# Substitutions in a minibinder against TssD

The starting design is an 87-residue minibinder against TssD, a type VI secretion system tube protein from Draconibacterium.

Target sequence: MSLSARLHISGHRKEQKGIRIIECDFEFLQSVDSTTGQISGRMKGGKINVLLDIENDGELLHWMFNNVVKNGKIIFIGPPEGKSVKTIEFENAYLIYYKEVFKEVSSVTIRITISAQKMIIAGEQMENSWTGFKNY

Starting binder: SKKIPLRIRFLDKNGNVLSSRDTTLDVDADGEFSFKIWNEILEVEDDETVVITVDGTGLTDIEKAAVQAFVDILKALGVNVELEVVN

Folding the sequences together gives this model.
């Protein structure tokens, strides 16, 4: 079955229902200690790449062009039987990439990249040391 | 930095391959590595298994540690993952 996940962005007109996600991935940086082979330091990065089932969206463009930060989350919903729900939360995030993706039958999807200062995935936390950002 | 090829196979409870994906683990000389987690990994059920295959030939100790760390991160996220090293 296809992915059943939705993107919720604070202040977006579809915040409550969420925007349907067609596909997504998350990018991170981590370090290992060469002597012990163990994970060293905190995880960094926190980029979220998402293909959204939505047409042209001026609110997303405003987010990107005005260099504001936003909070939000991605909720993965299991089958109707309601087994597992996984939540990825992001805080103080910029929208750093926006591309409209056209399909043959005049349907439009939007690919975006969200760069977050902080993410929480299944109880694990990533946080970047950023300065100078503004939350509008 | 070095781009280490990984093959990721998704297995059902009986060991049948449901799907496969190729990716890379990008490791620098200081042990910092970048990796990607995509939705298929997060959708793995409790009775399914992810098998990660890497060619260990020519990998340095730090590169091997980074591969193991990637596997350990997936395990910490609750993924039933196994590492297969080939030579």
């Amino acid at each position: 079955m296809s992915l059943s996940a939705r993107l919720h962005i604070s202040g977006h007109r579809k915040e409550q229902k969420g925007i349907r996600i067609i596909e997504c991935d998350f990018e991170f940086l981590q370090s290992v200690d060469s002597t012990t082979g163990q994970i060293s330091g905190r995880m960094k990065g926190g980029k979220i790449n998402v293909l959204l089932d939505i047409e042209n969206d001026g609110e997303l463009l405003h987010w990107m062009f005005n260099n504001v930060v936003k909070n939000g989350k991605i909720i993965f919903i299991g089958p109707p039987e309601g087994k597992s729900v996984k939540t990825i939360e992001f805080e103080n995030a910029y929208l750093i990439y926006y591309k409209e993706v056209f399909k043959e039958v005049s349907s439009v999807t939007i690919r975006i990249t969200i760069s977050a200062q902080k993410m929480i995935i299944a109880g694990e936390q990533m946080e970047n040391s950023w300065t100078g950002f503004k939350n509008y | 930095s070095k781009k280490i090829p990984l093959r990721i196979r998704f297995l059902d409870k009986n060991g049948n391959v449901l799907s496969s994906r190729d990716t890379t683990l990008d490791v620098d000389a200081d042990g910092e590595f970048s990796f990607k987690i995509w939705n298929e990994i997060l959708e793995v059920e409790d009775d399914e298994t992810v098998v990660i295959t890497v060619d260990g030939t020519g990998l340095t100790d730090i590169e091997k540690a980074a591969v193991q760390a990637f596997v350990d991160i997936l395990k910490a996220l609750g993924v039933n993952v196994e590492l297969e090293v080939v030579n």

The binder's third strand pairs with the target strand running from C24 to V32 through backbone hydrogen bonds. The binder's first helix lies against target L3, F26 and F76, while its second reaches target V32, I39, M43 and I121.

All structures and effects described here are computed, not measured. Each round modifies the reference, the best design so far, and is compared with it. Substitutions always refer to the binder.

## Round 1: W38Y/N39W

W38Y/N39W is predicted to leave binding about the same. At the end of the pairing strand, tyrosine rests on target D25 as tryptophan did. In the first helix, W39 adds packing against target M1, C24 and F76 but loses asparagine's hydrogen bonds to C24, so gain and loss may cancel. The starting design remains the reference.

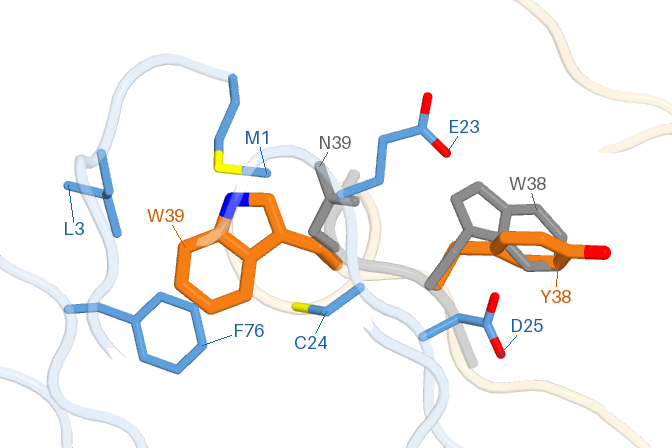
W38Y/N39W beside target M1, L3, C24, D25 and F76, with old side chains gray, new ones orange and target residues blue. Dashes in these pictures mark polar contacts in a single prediction; a bond that most other predictions lack is treated as absent in the text.

## Round 2: S34P/L42V

S34P/L42V is predicted to impair binding severely, and no reliable pose emerges. Proline lacks a backbone NH and could distort the pairing strand. Valine is shorter than the leucine that met target F26 and F76, and less suited to a helix. Either could be responsible, and neither is kept.

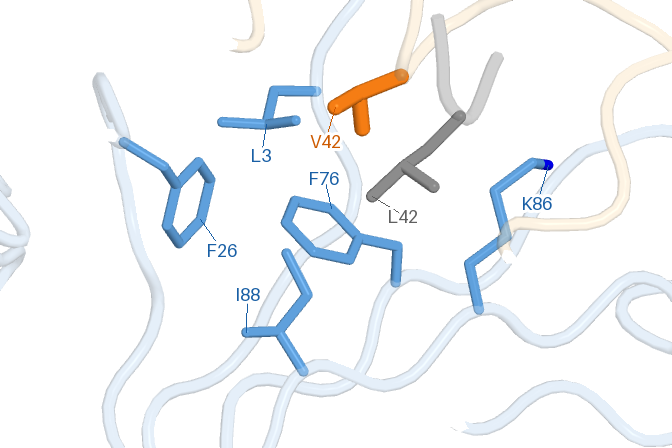
L42V with target L3, F26, F76, K86 and I88.

## Round 3: N39W/E43L

N39W/E43L is predicted to improve binding. This time W39 keeps the backbone hydrogen bond to target C24 while spreading over target A5, I21 through C24, and F76. L43 retains glutamate's contact with target L3 and adds F76, which binder L42 releases. Two nonpolar side chains plausibly suit this largely hydrophobic patch better than the polar originals. The pair enters the reference.

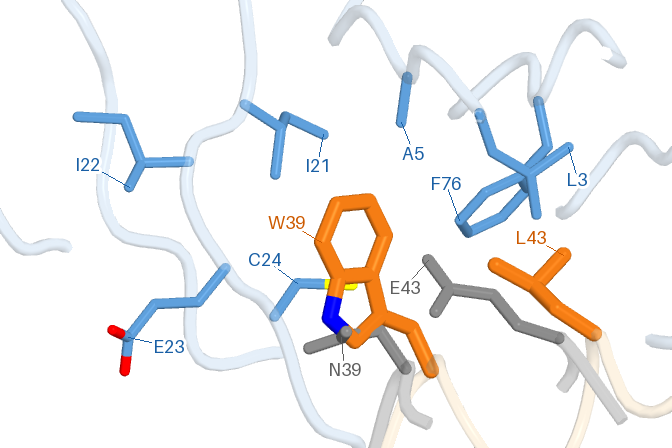
N39W/E43L among target L3, A5, I21, I22, E23, C24 and F76.

## Round 4: F10I/S34T

With F10I/S34T, binding is predicted to improve. Position 10, in the first strand, makes no lasting target contact with either side chain. T34 settles against target L29, which serine only grazed. Threonine's preference for strands may help, although an effect of I10 on the fold is also possible. Both are carried forward.

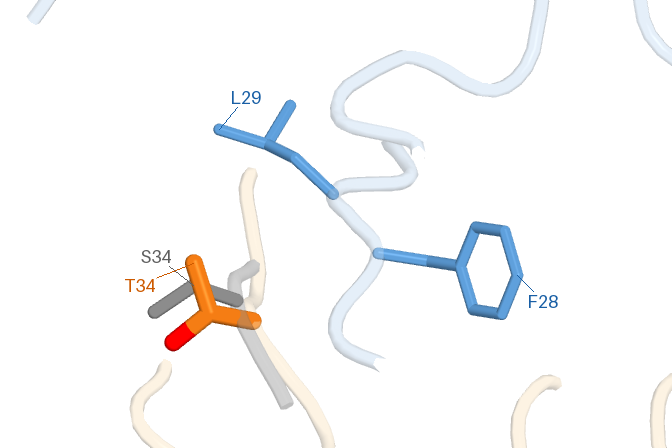
S34T next to target F28 and L29.

## Round 5: E32Q/I73H

E32Q/I73H is predicted to impair binding sharply. Q32 touches target L29 as glutamate did, but without the charge. In the second helix, H73 keeps target M43 and loses Q30, and a polar ring may fit there less well than isoleucine. The reference stands.

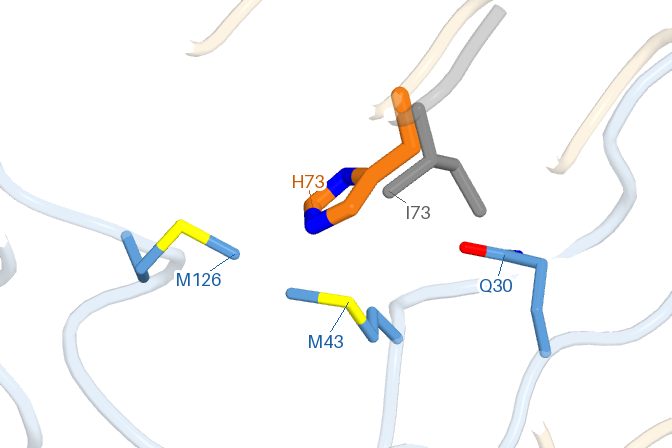
I73H with target Q30, M43 and M126.

## Round 6: E32R/K36L

A large impairment of binding is predicted for E32R/K36L. R32 scarcely reaches target L29. Binder K36 lay across target D25 and E27, whereas leucine touches only E27 and offers no positive charge to complement these acidic residues. Neighboring binder W38 also loses target D25. Both substitutions are dropped.

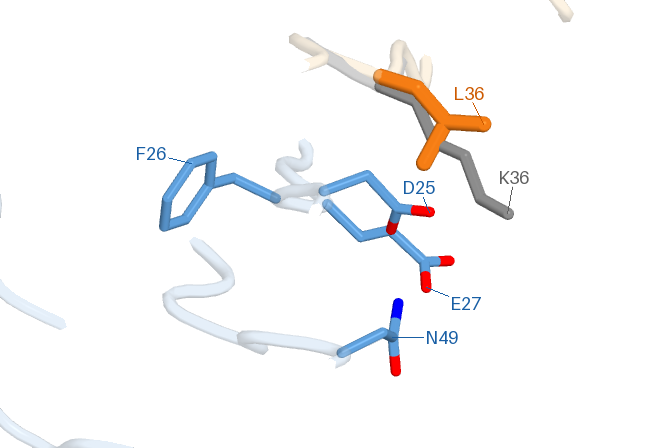
K36L facing target D25, F26, E27 and N49.

## Round 7: G31T/I62A

G31T/I62A is predicted to impair binding greatly. T31 preserves the backbone bond to target V32 and touches target S34, which position 62 in the second helix gives up on shrinking to alanine. Binder A69 also loses target I39, suggesting that this helix sits less snugly. Neither is retained.

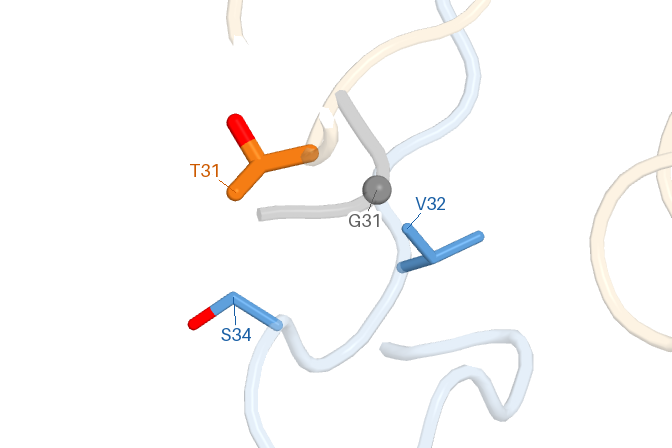
G31T near target V32 and S34.

## Round 8: F35W/L77Q

For F35W/L77Q, the prediction is strongly impaired binding. W35 keeps phenylalanine's contacts with target F28 and M43. In the second helix, Q77 trades hydrophobic target I121 and M126 for E124. That lost nonpolar packing is a plausible cause, though the bulkier tryptophan may contribute. The reference is unchanged.

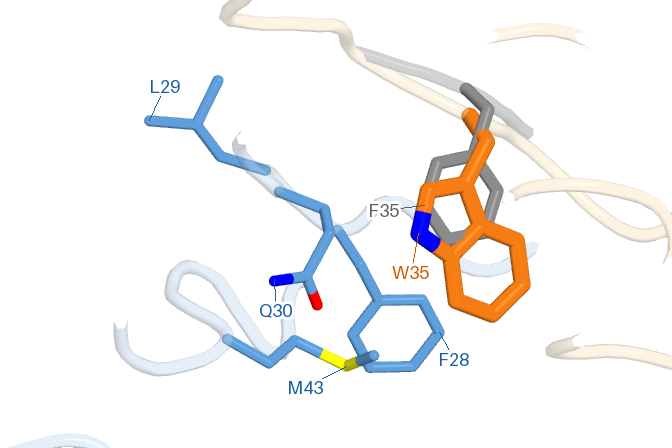
F35W with target F28, L29, Q30 and M43.

## Round 9: K36L/I37F

K36L/I37F is predicted to impair binding heavily. In the pairing strand, F37 adds packing on target F26 while keeping F28. L36 again covers only one of the acidic pair, now target D25, and binder W38 again loses D25. The recurrence casts suspicion on removing lysine, without isolating it. The pair is discarded.

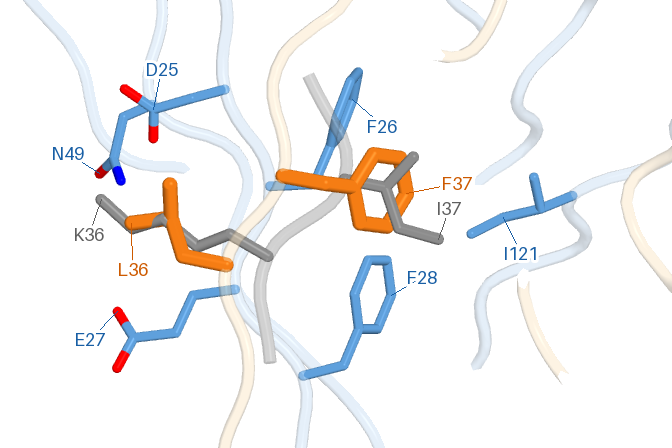
K36L/I37F alongside target D25, F26, E27, F28, N49 and I121.

## Round 10: E48K/A65S

E48K/A65S has no appreciable predicted effect on binding. Position 48 lies in a loop, where glutamate only brushed target M1 and lysine finds no steady partner. In the second helix, S65 keeps target G37 but loses V32, a contact that appears dispensable here. The reference stays.

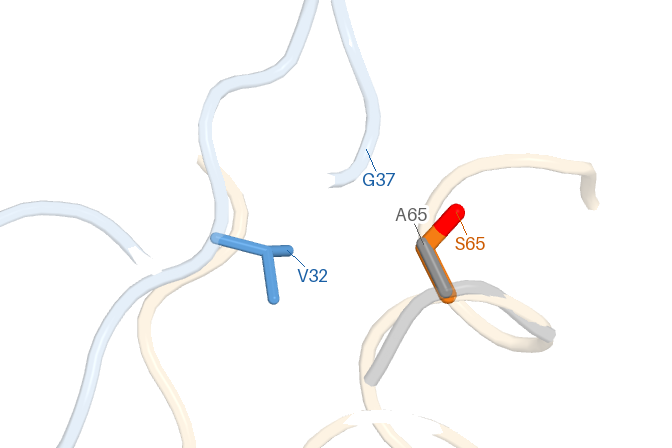
A65S beside target V32 and G37.

## Round 11: F35A/L43I

F35A/L43I is predicted to impair binding. A35 still pairs with target F28 but is too short to reach M43. I43 keeps target L3 and F76 and loses K86. A new salt bridge between binder K36 and target E27 apparently cannot offset the thinner packing. Neither substitution is adopted.

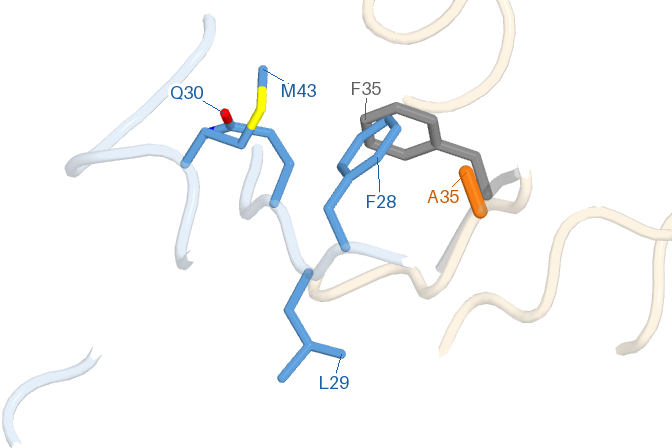
F35A with target F28, L29, Q30 and M43.

## Round 12: W38Y/L42Y

Binding is predicted to improve with W38Y/L42Y. Y38 maintains the contact with target D25. Y42 keeps leucine's packing on target F26 and backbone bond to K86, and extends onto target F76, K86, I88, I121 and A122. The larger ring covering this mostly hydrophobic surface is the likelier explanation, though it is not tested alone. Binder T34 shifts from target L29 to E27. This design becomes the reference.

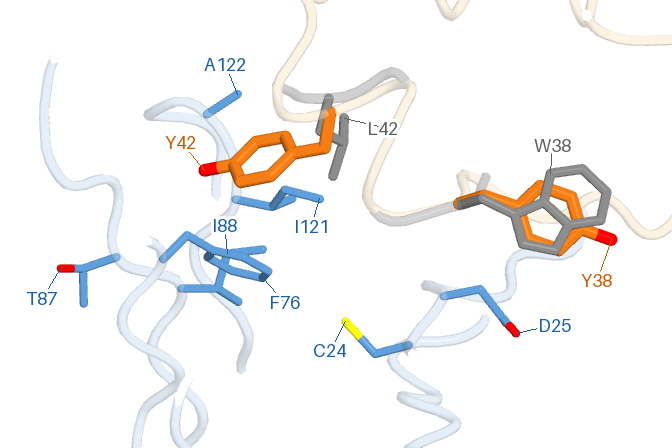
W38Y/L42Y amid target C24, D25, F76, T87, I88, I121 and A122.

## Round 13: T34S/Y38D

T34S/Y38D is predicted to impair binding drastically. S34 leans on target L29 instead of E27. D38 all but loses target D25, and replacing an aromatic ring with a carboxylate near that aspartate may add repulsion. Neither is kept.

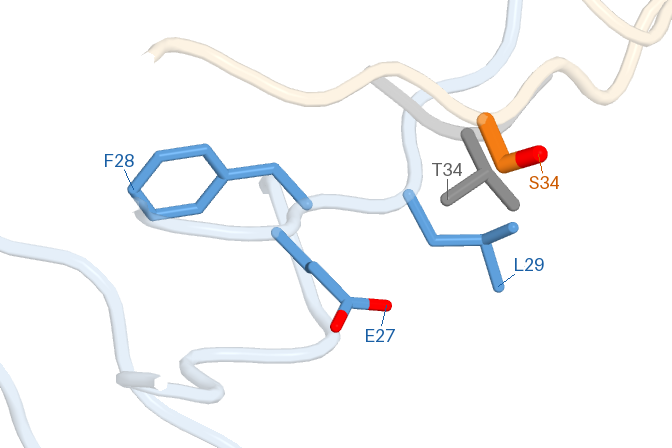
T34S near target E27, F28 and L29.

## Round 14: G31Q/F35M

Impaired binding is predicted for G31Q/F35M. Q31 adds a hydrogen bond to target S34, M35 retains target F28 and M43, and binder E32 gains a salt bridge to target K44. Despite small losses nearby, the contacts do not readily explain the result. The reference holds.

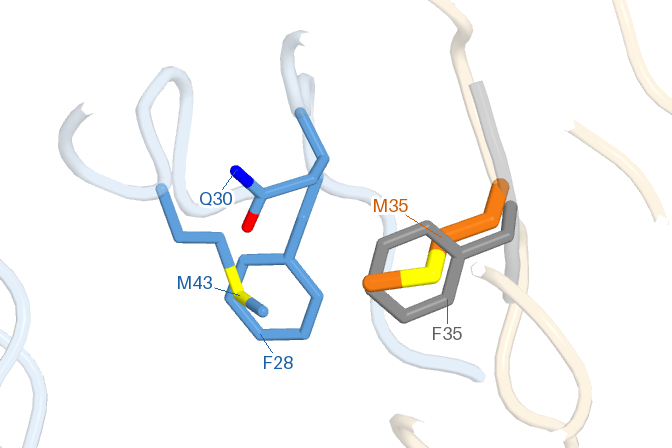
F35M against target F28, Q30 and M43.

## Round 15: K36G/L43I

K36G/L43I is predicted to impair binding severely. Glycine removes the side chain spanning target D25 and E27 and may loosen the strand. I43 keeps target L3 and F76 and adds M1, while binder Y42 loses target F26. The drop exceeds that of round 11, which shares L43I, hinting again at lysine's importance. Both are set aside.

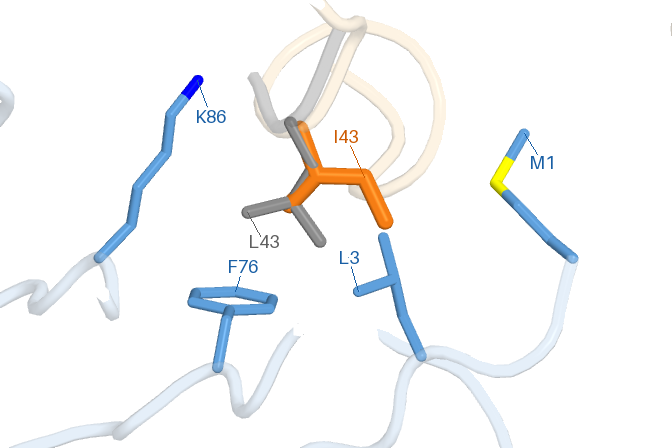
L43I with target M1, L3, F76 and K86.

## Round 16: Y38L/E48K

Y38L/E48K is predicted to impair binding. L38 hardly touches target D25, and K48 again has no steady contact. Since E48K was part of a neutral pair in round 10, losing the aromatic ring is the more probable cause. The reference keeps Y38 and E48.

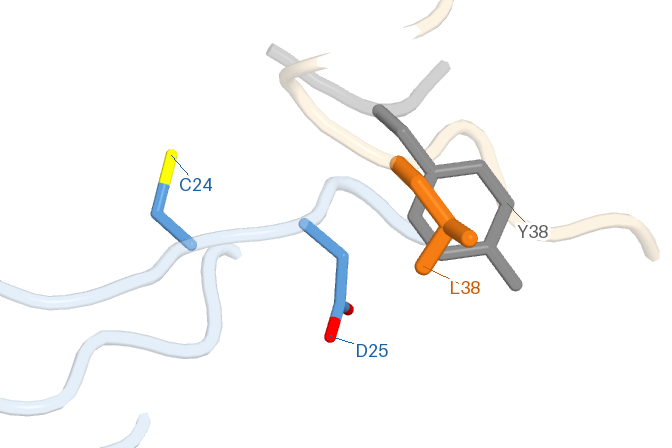
Y38L beside target C24 and D25.

## Round 17: K36E/I37L

The prediction for K36E/I37L is a major impairment of binding, with no dependable pose. Glutamate would face like charges at target D25 and E27. Leucine favors strands less than the isoleucine that rested on target F28. Both explanations are tentative, and neither substitution is retained.

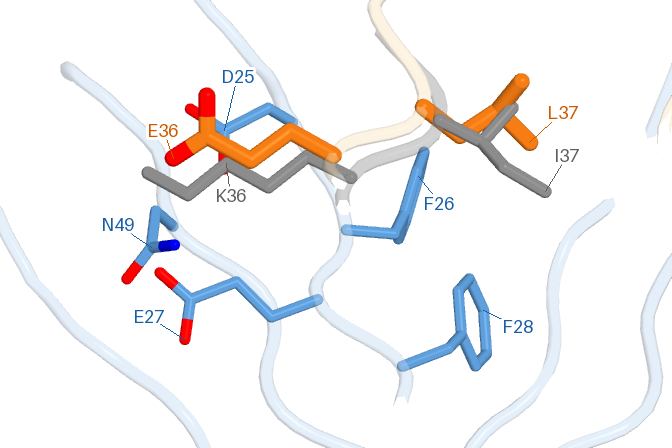
K36E/I37L with target D25, F26, E27, F28 and N49.

## Round 18: R21H/F35I

R21H/F35I is predicted to impair binding. In the second strand, H21 loses arginine's marginal contact with target E23. I35 keeps its backbone bond but packs on target Q30 instead of F28 and M43, suggesting a poorer fit than phenylalanine's. The pair is not kept.

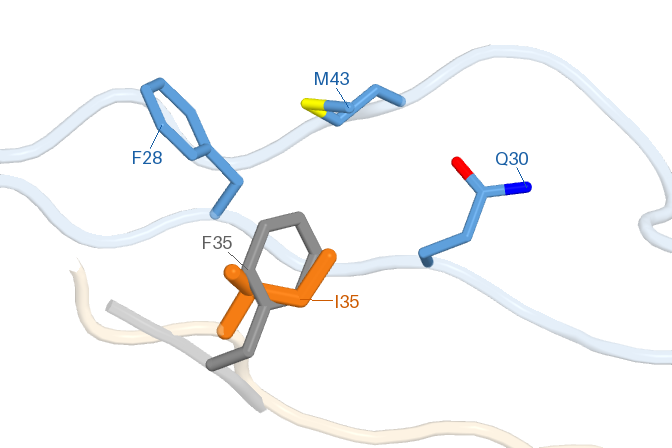
F35I near target F28, Q30 and M43.

## The final design

The best design comes from round 12 and carries F10I/S34T/W38Y/N39W/L42Y/E43L. It is predicted to bind far better than the starting design, with a confidently modelled interface.

Final binder: SKKIPLRIRILDKNGNVLSSRDTTLDVDADGEFTFKIYWEIYLVEDDETVVITVDGTGLTDIEKAAVQAFVDILKALGVNVELEVVN

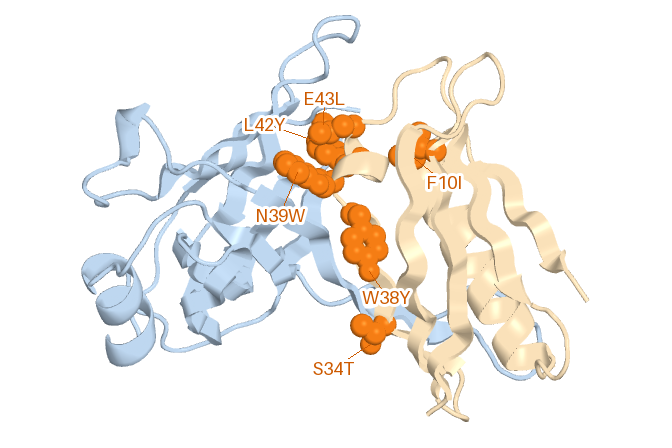
The final complex, with the target pale blue, the binder pale orange and side chains differing from the start as orange spheres.

## What the predictions favor

Because substitutions come in pairs, preferences at single positions are inferences. The predictions favor a strand that pairs with target C24 through V32 using the backbones of binder positions 31, 33, 35, 37 and 39. Along it, they favor glycine at 31, glutamate at 32, threonine at 34, phenylalanine at 35 against target F28 and M43, and isoleucine at 37. Target D25 and E27 are best met by lysine at 36 and an aromatic ring at 38.

In the first helix, large hydrophobic side chains are favored: W39, Y42 and L43 surround target F76 and extend toward L3, I88 and I121. In the second, the predictions favor keeping nonpolar I62, I73 and L77.

The changes to avoid are proline in the pairing strand, acidic residues facing target D25 and E27, replacement of binder F35 or K36, and smaller or polar side chains in place of the large hydrophobic ones on the helices.